Nanobody edits against a TusA family sulfurtransferase

The site on this gammaproteobacterial TusA family protein is mostly β-sheet, with backbone groups open to hydrogen bonding and apolar side chains mixed among charged ones. A binder has to replace the water on that surface while satisfying the polar groups it covers.

Target sequence: MTAPTTVDARGLLCPMPVIRVQDKARGLSSGSRLELLATDAGVHVDVPAWCRVHGHVVKACYEQDGEISMLIELGGALPGNNP

Starting nanobody: EVQLLESGGGLVQAGDSLRLSCAASGRTFSDDAMGWFRQAPGKEREFVAAISWIIDRPYYADSVKGRFTISRDNAKNTVYLQMNSLKPEDTAIYYCAAPKNPFAVKVDRQEDYAYWGQGTQVTVSS

Computed backbone of the complex, before any changes:
């Protein structure tokens, strides 16, 4: 199992965490996994929405002391990318 | 249904080590997390440690950081809690727990865990 690429967006407010994830995703292939680290609770809405638009999937989301760890699997090129 | 069984508790002296085990049945760990909580007499149940399988990230309560290590063995569907440098204040019944699914789980919030073991007693004498 390939370790996910970490995107550290702790301390950033929406929409910056999603922008950071999107920027990192541009260099990765379909099937790649990203771990987003964030502290803005808005990621619970913004990131799943971004995933739905682009055919990505939120695989898991865990939180401790306001620090959110969200695992994203990139789809990108799949027919469902435009649902 | 998920069933969790703790083992490895006992009576030890301050400074000793113990390793707790939590065996799970009824599902695989591939998409889940597992947590350890403890409850001392007269106190609320408190978070100790958790591990996310899918992210492979451990989490710890501040009171145990550097002393306790959580790990897993996927082949045995088992999570371990290695407890080093034990103190009398670590005395408690230790419970393992699992969330219903891996989404929006606050690892230290017991209300987010749906499945619980029966507990194993750890007693640390001074």
């Amino acid at each position: 199992m390939t370790a996910p690429t970490t995107v550290d967006a702790r301390g950033l407010l929406c929409p910056m965490p999603v922008i950071r994830v999107q920027d990192k995703a541009r260099g990765l292939s379909s099937g790649s996994r990203l771990e987003l680290l964030a502290t803005d609770a808005g990621v619970h809405v913004d990131v799943p929405a971004w995933c739905r638009v682009h055919g990505h999937v939120v695989k898991a989301c865990y939180e401790q002391d306001g620090e959110i760890s969200m695992l994203i699997e990139l789809g990108g090129a799949l027919p469902g990318n435009n649902p | 249904e998920v069933q969790l069984l703790e083992s490895g508790g006992g009576l030890v002296q301050a400074g000793d080590s113990l390793r707790l085990s939590c065996a799970a049945s009824g599902r695989t760990f591939s998409d889940d997390a597992m947590g350890w909580f403890r409850q001392a007499p007269g106190k609320e149940r408190e978070f100790v440690a958790a591990i996310s399988w899918i992210i492979d990230r451990p989490y710890y309560a501040d009171s145990v950081k550097g002393r306790f290590t959580i790990s897993r063995d996927n082949a045995k569907n088992t999570v371990y809690l290695q407890m080093n440098s034990l103190k009398p204040e670590d005395t408690a019944i230790y419970y393992c727990a699992a969330p219903k699914n891996p989404f929006a789980v606050k690892v230290d919030r017991q209300e987010d865990y749906a499945y619980w073991g029966q507990g194993t007693q750890v007693t640390v004498s001074s």

Every structure here is computed, and every outcome is a computational prediction of binding, not a measurement. Numbering runs sequentially along each chain and follows no antibody scheme. Edited residues belong to the binder, and the residues they contact belong to the target. Each candidate is compared with the baseline, the best design so far, whose edits it inherits.

Candidate 1. Leucine goes in place of Tyr59, a CDR2 residue resting on target Tyr62 and Gln64. The calculation strongly disfavors it. No reliable pose emerges, so the new contacts are unknown, and the loss of the flat ring is only a possible cause.

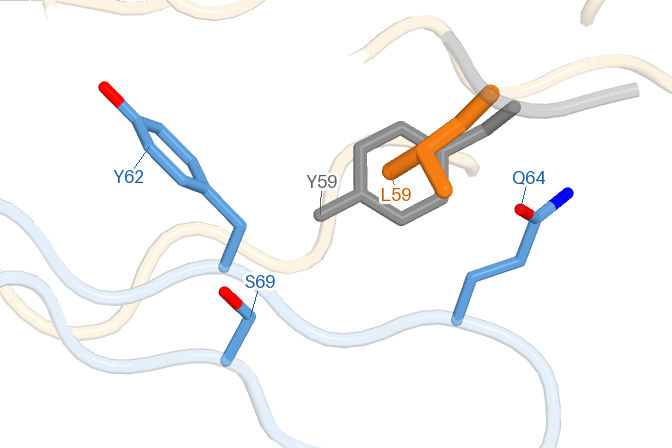
Leucine in place of Tyr59 near target Tyr62 and Gln64, with the old side chain gray, the new one orange and target residues blue. Here and below, any dashes link polar atoms that lie close in one sampled model; the description keeps to bonds found in a majority of the models.

Candidate 2. CDR1 takes leucine in place of Ala33, which touches target Tyr62 and hydrogen-bonds to it through the backbone. The edit is predicted to strengthen binding and enters the baseline. Leu33 lies against Tyr62, and the hydrogen bond passes to binder Asp32. The larger apolar side chain probably covers the ring better.

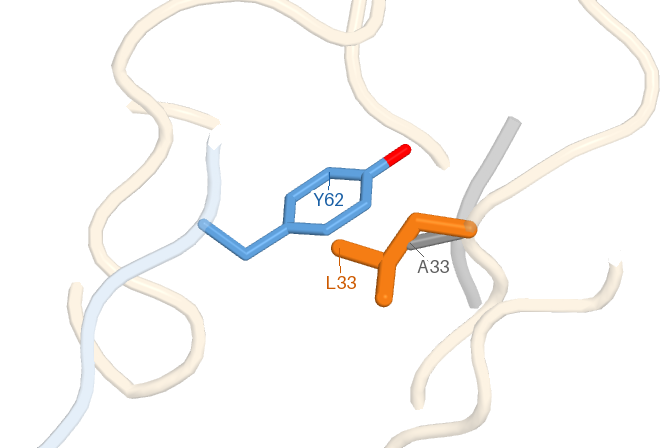
Leucine in place of Ala33, with target Tyr62.

Candidate 3. The edit is phenylalanine in place of Tyr59, whose ring meets target Tyr62 and Gln64. The ranking is essentially unchanged, and tyrosine stays. Phe59 keeps both contacts, which, alongside the leucine result, suggests that the ring matters and the hydroxyl adds little.

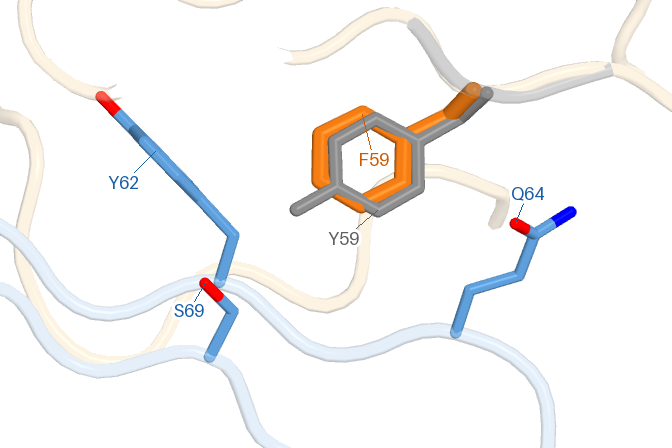
Phenylalanine in place of Tyr59, with target Tyr62 and Gln64.

Candidate 4. CDR3 receives proline in place of Val105, which touches target Tyr62 and forms backbone hydrogen bonds with Cys61 and Glu63. This ranks far lower. Pro105 keeps the Tyr62 contact and the Glu63 bond but loses the Cys61 bond. Proline has no amide hydrogen to donate, which likely disrupts the strand pairing.

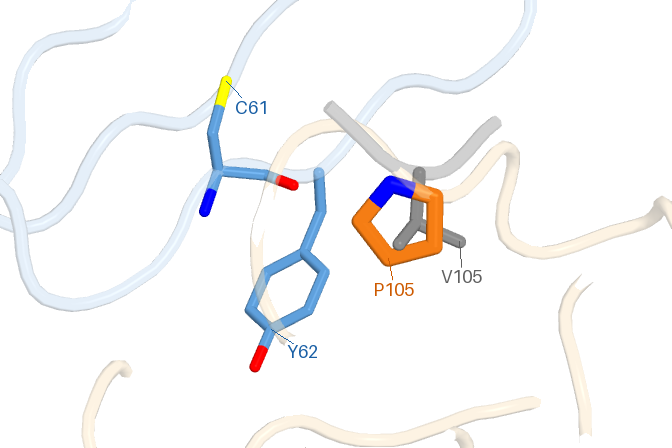
Proline in place of Val105, with target Cys61 and Tyr62.

Candidate 5. Phenylalanine in place of Asp32 comes with proline in place of Ala104. The aspartate touches and hydrogen-bonds to target Tyr62, and the alanine pairs with the Cys61 backbone. The pair is predicted to weaken binding. Phe32 only grazes Tyr62, and Pro104 only grazes His44 and Cys61. Either lost hydrogen bond could be responsible.

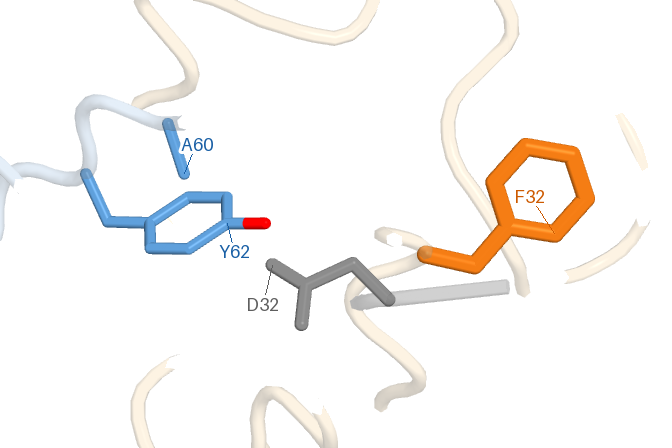
Phenylalanine in place of Asp32, with target Ala60 and Tyr62.

Candidate 6. This has asparagine in place of Ala104 and isoleucine in place of Val105. Both old residues pair with the target backbone, and the valine also touches Tyr62. The calculation favors the combination, and both edits join the baseline. The pairing survives, Asn104 adds a hydrogen bond to target His44, and Ile105 rests on Tyr62. The new bond, the extra apolar bulk or both may contribute.

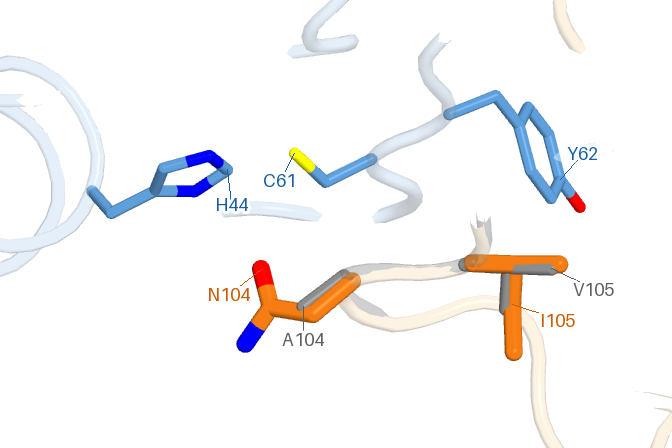
Asparagine in place of Ala104 and isoleucine in place of Val105, with target His44, Cys61 and Tyr62.

Candidate 7. Threonine goes in place of Ile105, which touches target Tyr62 and pairs with Cys61 and Glu63. Predicted binding weakens sharply. Thr105 keeps all those contacts, so their presence alone does not explain the result. A smaller side chain bearing a hydroxyl probably suits the aromatic surface less well than valine or isoleucine.

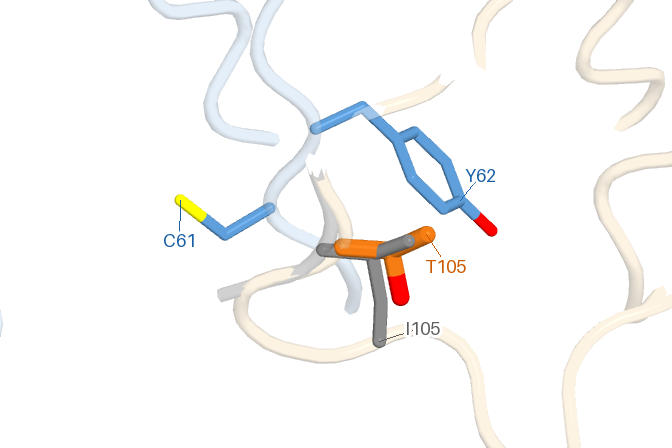
Threonine in place of Ile105, with target Cys61 and Tyr62.

Candidate 8. The edits are glutamine in place of Leu33 and asparagine in place of Pro102. Both old residues touch target Tyr62, and the CDR3 proline also meets Ala60 and pairs with Cys61. The candidate ranks lower. Gln33 still reaches Tyr62, but Asn102 does not, and binder Asp32 loses its hydrogen bond. Either polar amide may be a poor substitute for hydrocarbon here.

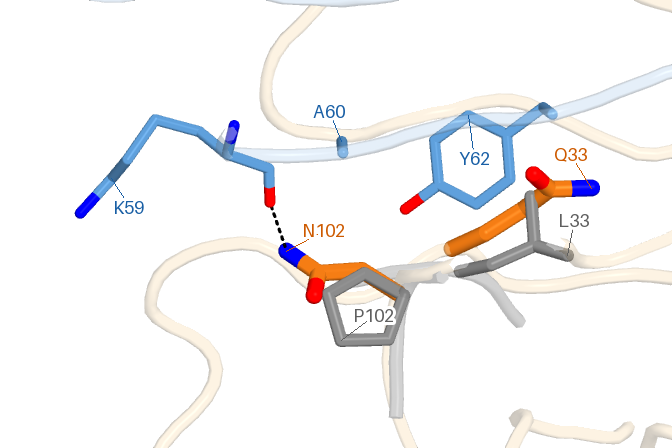
Glutamine in place of Leu33 and asparagine in place of Pro102, with target Ala60 and Tyr62.

Candidate 9. CDR2 takes threonine in place of Ile55, which contacts target Glu35, Ala60, Tyr62 and Leu71. The calculation sees little difference, and isoleucine stays. Thr55 touches Pro4 and Glu35, while binder Arg57 gains target Leu37. These new contacts may offset the lost ones.

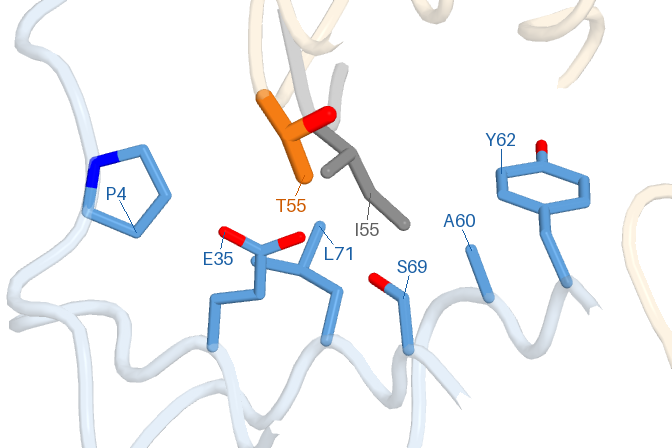
Threonine in place of Ile55, with target Pro4, Glu35, Tyr62 and Leu71.

Candidate 10. Tyrosine goes in place of Ser52, a CDR2 residue touching target Tyr62. It is heavily disfavored by the calculation. Tyr52 reaches Ala60 and Leu71 as well, but binder Ile55 leaves Tyr62, and binder Asp32 and Asn104 lose hydrogen bonds to the target. The ring appears to crowd out its neighbors.

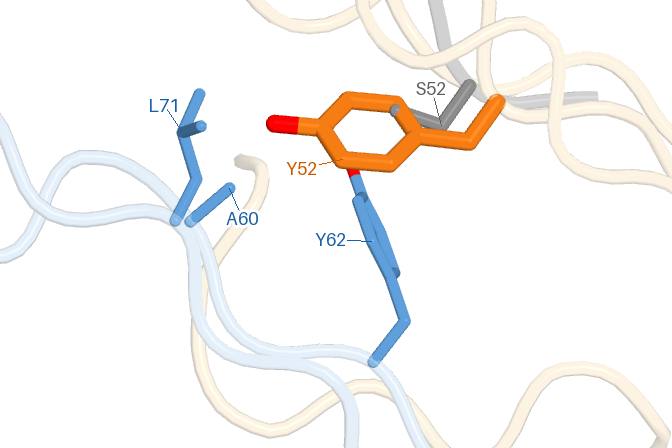
Tyrosine in place of Ser52, with target Ala60, Tyr62 and Leu71.

Candidate 11. Phenylalanine goes in place of both Ser52 and Ile54. The serine touches target Tyr62, while the isoleucine contacts Lys59, Ala60 and Leu71 and bonds to Arg33 through its backbone. The design ranks much lower. Phe52 meets the same partners as tyrosine, Phe54 meets Met1, Pro4 and Arg33, and binder Ile55 and Val107 lose Tyr62. Crowding at 52 is again plausible, though Phe54 may share the blame.

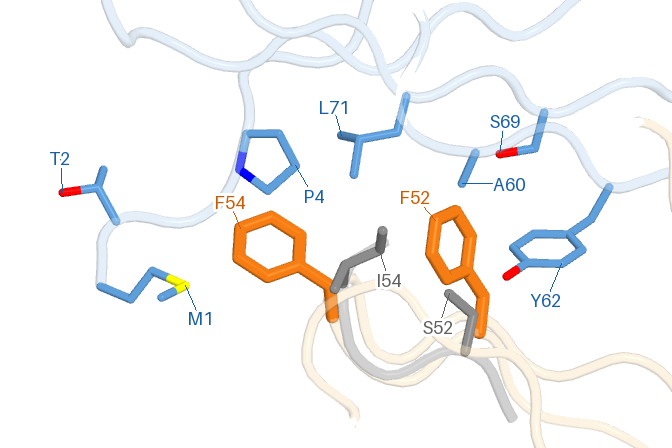
Phenylalanine in place of Ser52 and Ile54, with target Pro4, Ala60, Tyr62 and Leu71.

Candidate 12. Histidine in place of Tyr59 accompanies tyrosine in place of Pro102. Tyr59 now rests on target Gln64, and the proline contacts Ala60, Cys61 and Tyr62. Predicted binding is far weaker. His59 hydrogen-bonds to Gln64 and Tyr102 keeps the proline's partners, though binder Phe103 trades target Ala60 for Val58. These contacts offer no clear explanation.

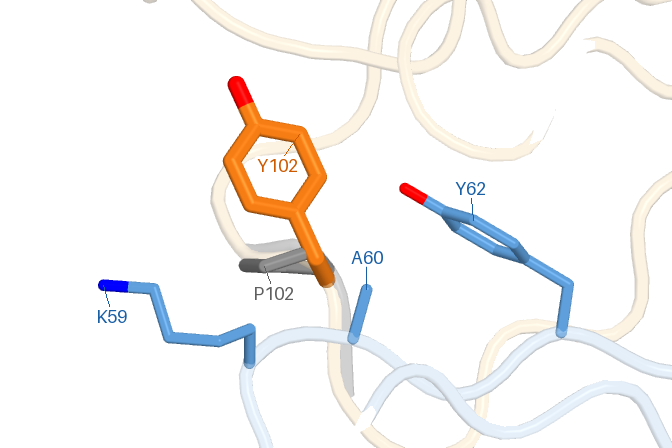
Tyrosine in place of Pro102, with target Lys59, Ala60 and Tyr62.

Candidate 13. CDR2 has valine in place of Ile54 and glycine in place of Asp56. The isoleucine contacts target Arg33, Lys59, Ala60 and Leu71, while the aspartate has no lasting partner. This ranks higher, and both edits are carried forward. Val54 touches Pro4 and Leu71, Gly56 makes no steady contact, and binder Asp31 takes over the Tyr62 hydrogen bond from Asp32. Binder Asp62 also loses an unfavorable approach to target Asp65. Either edit may let the loop settle better.

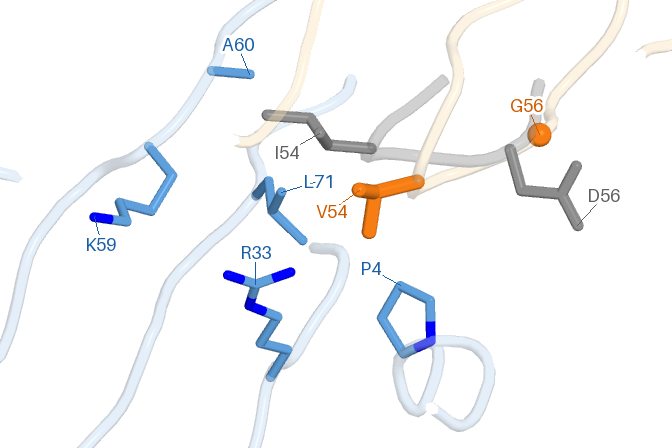
Valine in place of Ile54 and glycine in place of Asp56, with target Pro4, Arg33 and Leu71.

Candidate 14. The edits are isoleucine in place of Pro102, which contacts target Ala60, Cys61 and Tyr62, and phenylalanine in place of Lys106, which brushes Glu63. The calculation disfavors them. Phe106 lies against Glu63, but Ile102 holds no steady contact. Losing the proline's packing and backbone bond is a likely cause, although the edits are not separated.

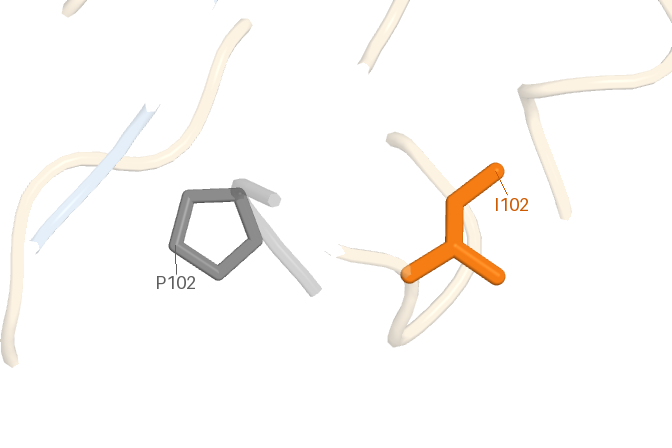
Isoleucine in place of Pro102, with the old binder overlaid on the new pose and no target residue near enough to draw.

Candidate 15. The single edit is leucine in place of Pro102, which touches target Ala60 and Tyr62 and pairs with Cys61. It is predicted to weaken binding. Leu102 keeps Ala60 and Cys61 but misses Tyr62, and binder Asp31 loses its side-chain hydrogen bond there. Since every candidate lacking this proline ranks lower, its compact ring may set the loop's shape.

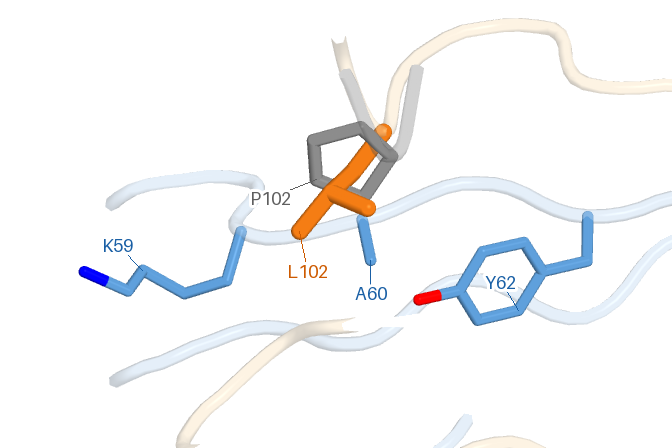
Leucine in place of Pro102, with target Ala60 and Tyr62.

Candidate 16. Phenylalanine in place of Leu33 comes with tyrosine in place of Phe103. The leucine touches target Tyr62, and Phe103 covers Lys59 and Ala60. The pair ranks lower. Both new residues keep the same partners, leaving the cause unclear.

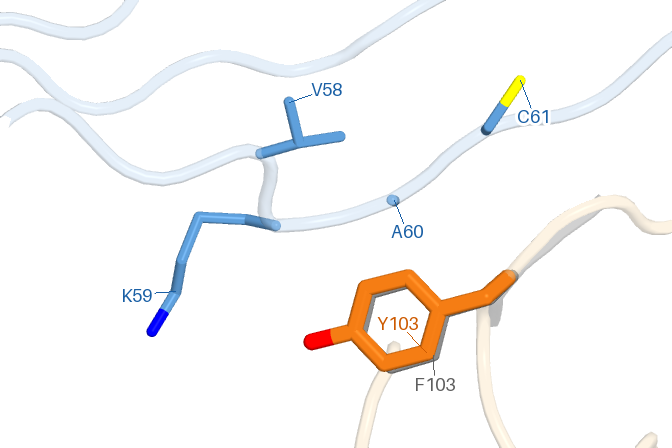
Tyrosine in place of Phe103, with target Lys59 and Ala60.

Candidate 17. Asparagine goes in place of Ile55, now against target Glu35, Tyr62 and Leu71. The calculation strongly disfavors the edit. Asn55 touches Pro4 and hydrogen-bonds to Glu35 but leaves Tyr62 and Leu71, and binder Asp31 also loses Leu71. Threonine gives up similar contacts at little cost on an earlier baseline, so the cause may be asparagine's greater polarity, its lack of β-branching or the altered loop.

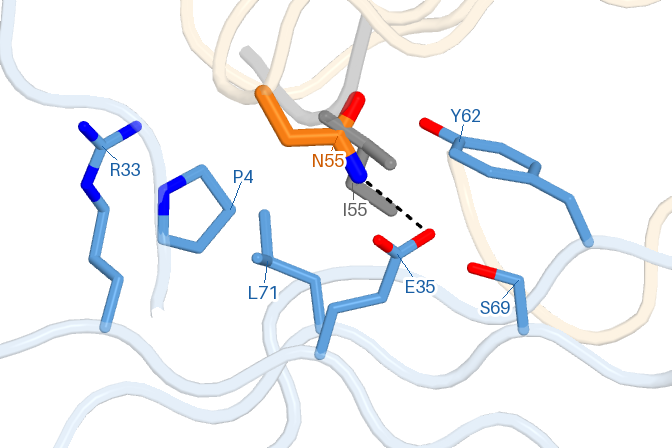
Asparagine in place of Ile55, with target Pro4, Glu35, Tyr62 and Leu71.

Candidate 18. Methionine in place of Ile55 is combined with leucine in place of Tyr59. The isoleucine contacts target Glu35, Tyr62 and Leu71, and the tyrosine contacts Gln64. The result ranks far lower. Met55 adds Ala60 and Leu59 adds Tyr62, while binder Asp31 loses its hydrogen bond to Tyr62. Leu59 is suspect given candidate 1, but methionine's share is unknown.

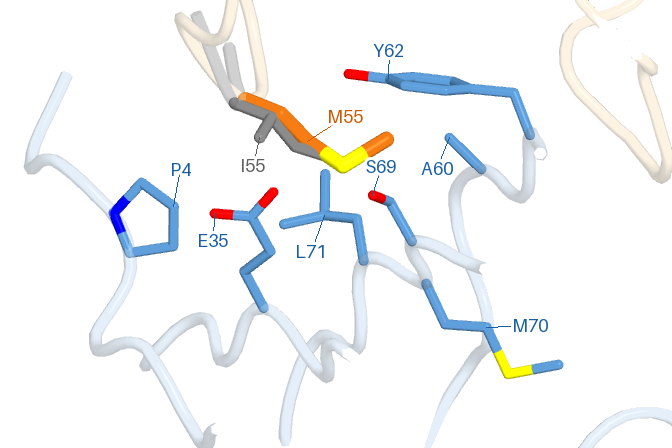
Methionine in place of Ile55, with target Glu35, Ala60, Tyr62 and Leu71.

The best design is candidate 13, carrying Leu33, Val54, Gly56, Asn104 and Ile105. It ranks far higher than the start, and its predicted interface is confident.

Final nanobody: EVQLLESGGGLVQAGDSLRLSCAASGRTFSDDLMGWFRQAPGKEREFVAAISWVIGRPYYADSVKGRFTISRDNAKNTVYLQMNSLKPEDTAIYYCAAPKNPFNIKVDRQEDYAYWGQGTQVTVSS

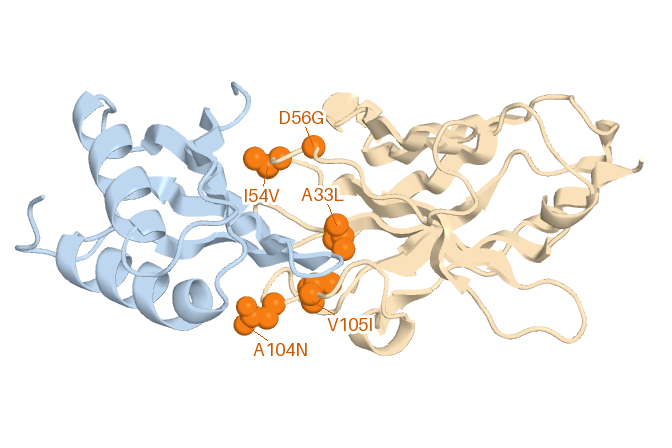
The final complex, with the target pale blue, the binder pale orange and side chains that differ from the start as orange spheres.

The predictions favor a binder that pairs its CDR3 backbone with target Cys61 and Glu63 and surrounds target Tyr62 with well-fitted, mostly apolar side chains. On the binder, that means leucine at 33, a small serine at 52, proline at 102 and isoleucine or valine at 105. Position 59 prefers tyrosine or phenylalanine beside target Gln64, and 55 does best with a β-branched residue. Asn104, which reaches target His44, and Val54 with Gly56 are favored, though each is tested only within a pair of edits. Binder Phe103 over target Lys59 and Ala60, and the salt bridge from binder Arg57 to target Glu35, persist in the final model.

The calculation argues against aromatic bulk at binder position 52, proline or threonine at 105, asparagine at 55, leucine at 59 and replacing Pro102. Here, an added contact or hydrogen bond seldom appears to repay disturbing the packing around target Tyr62.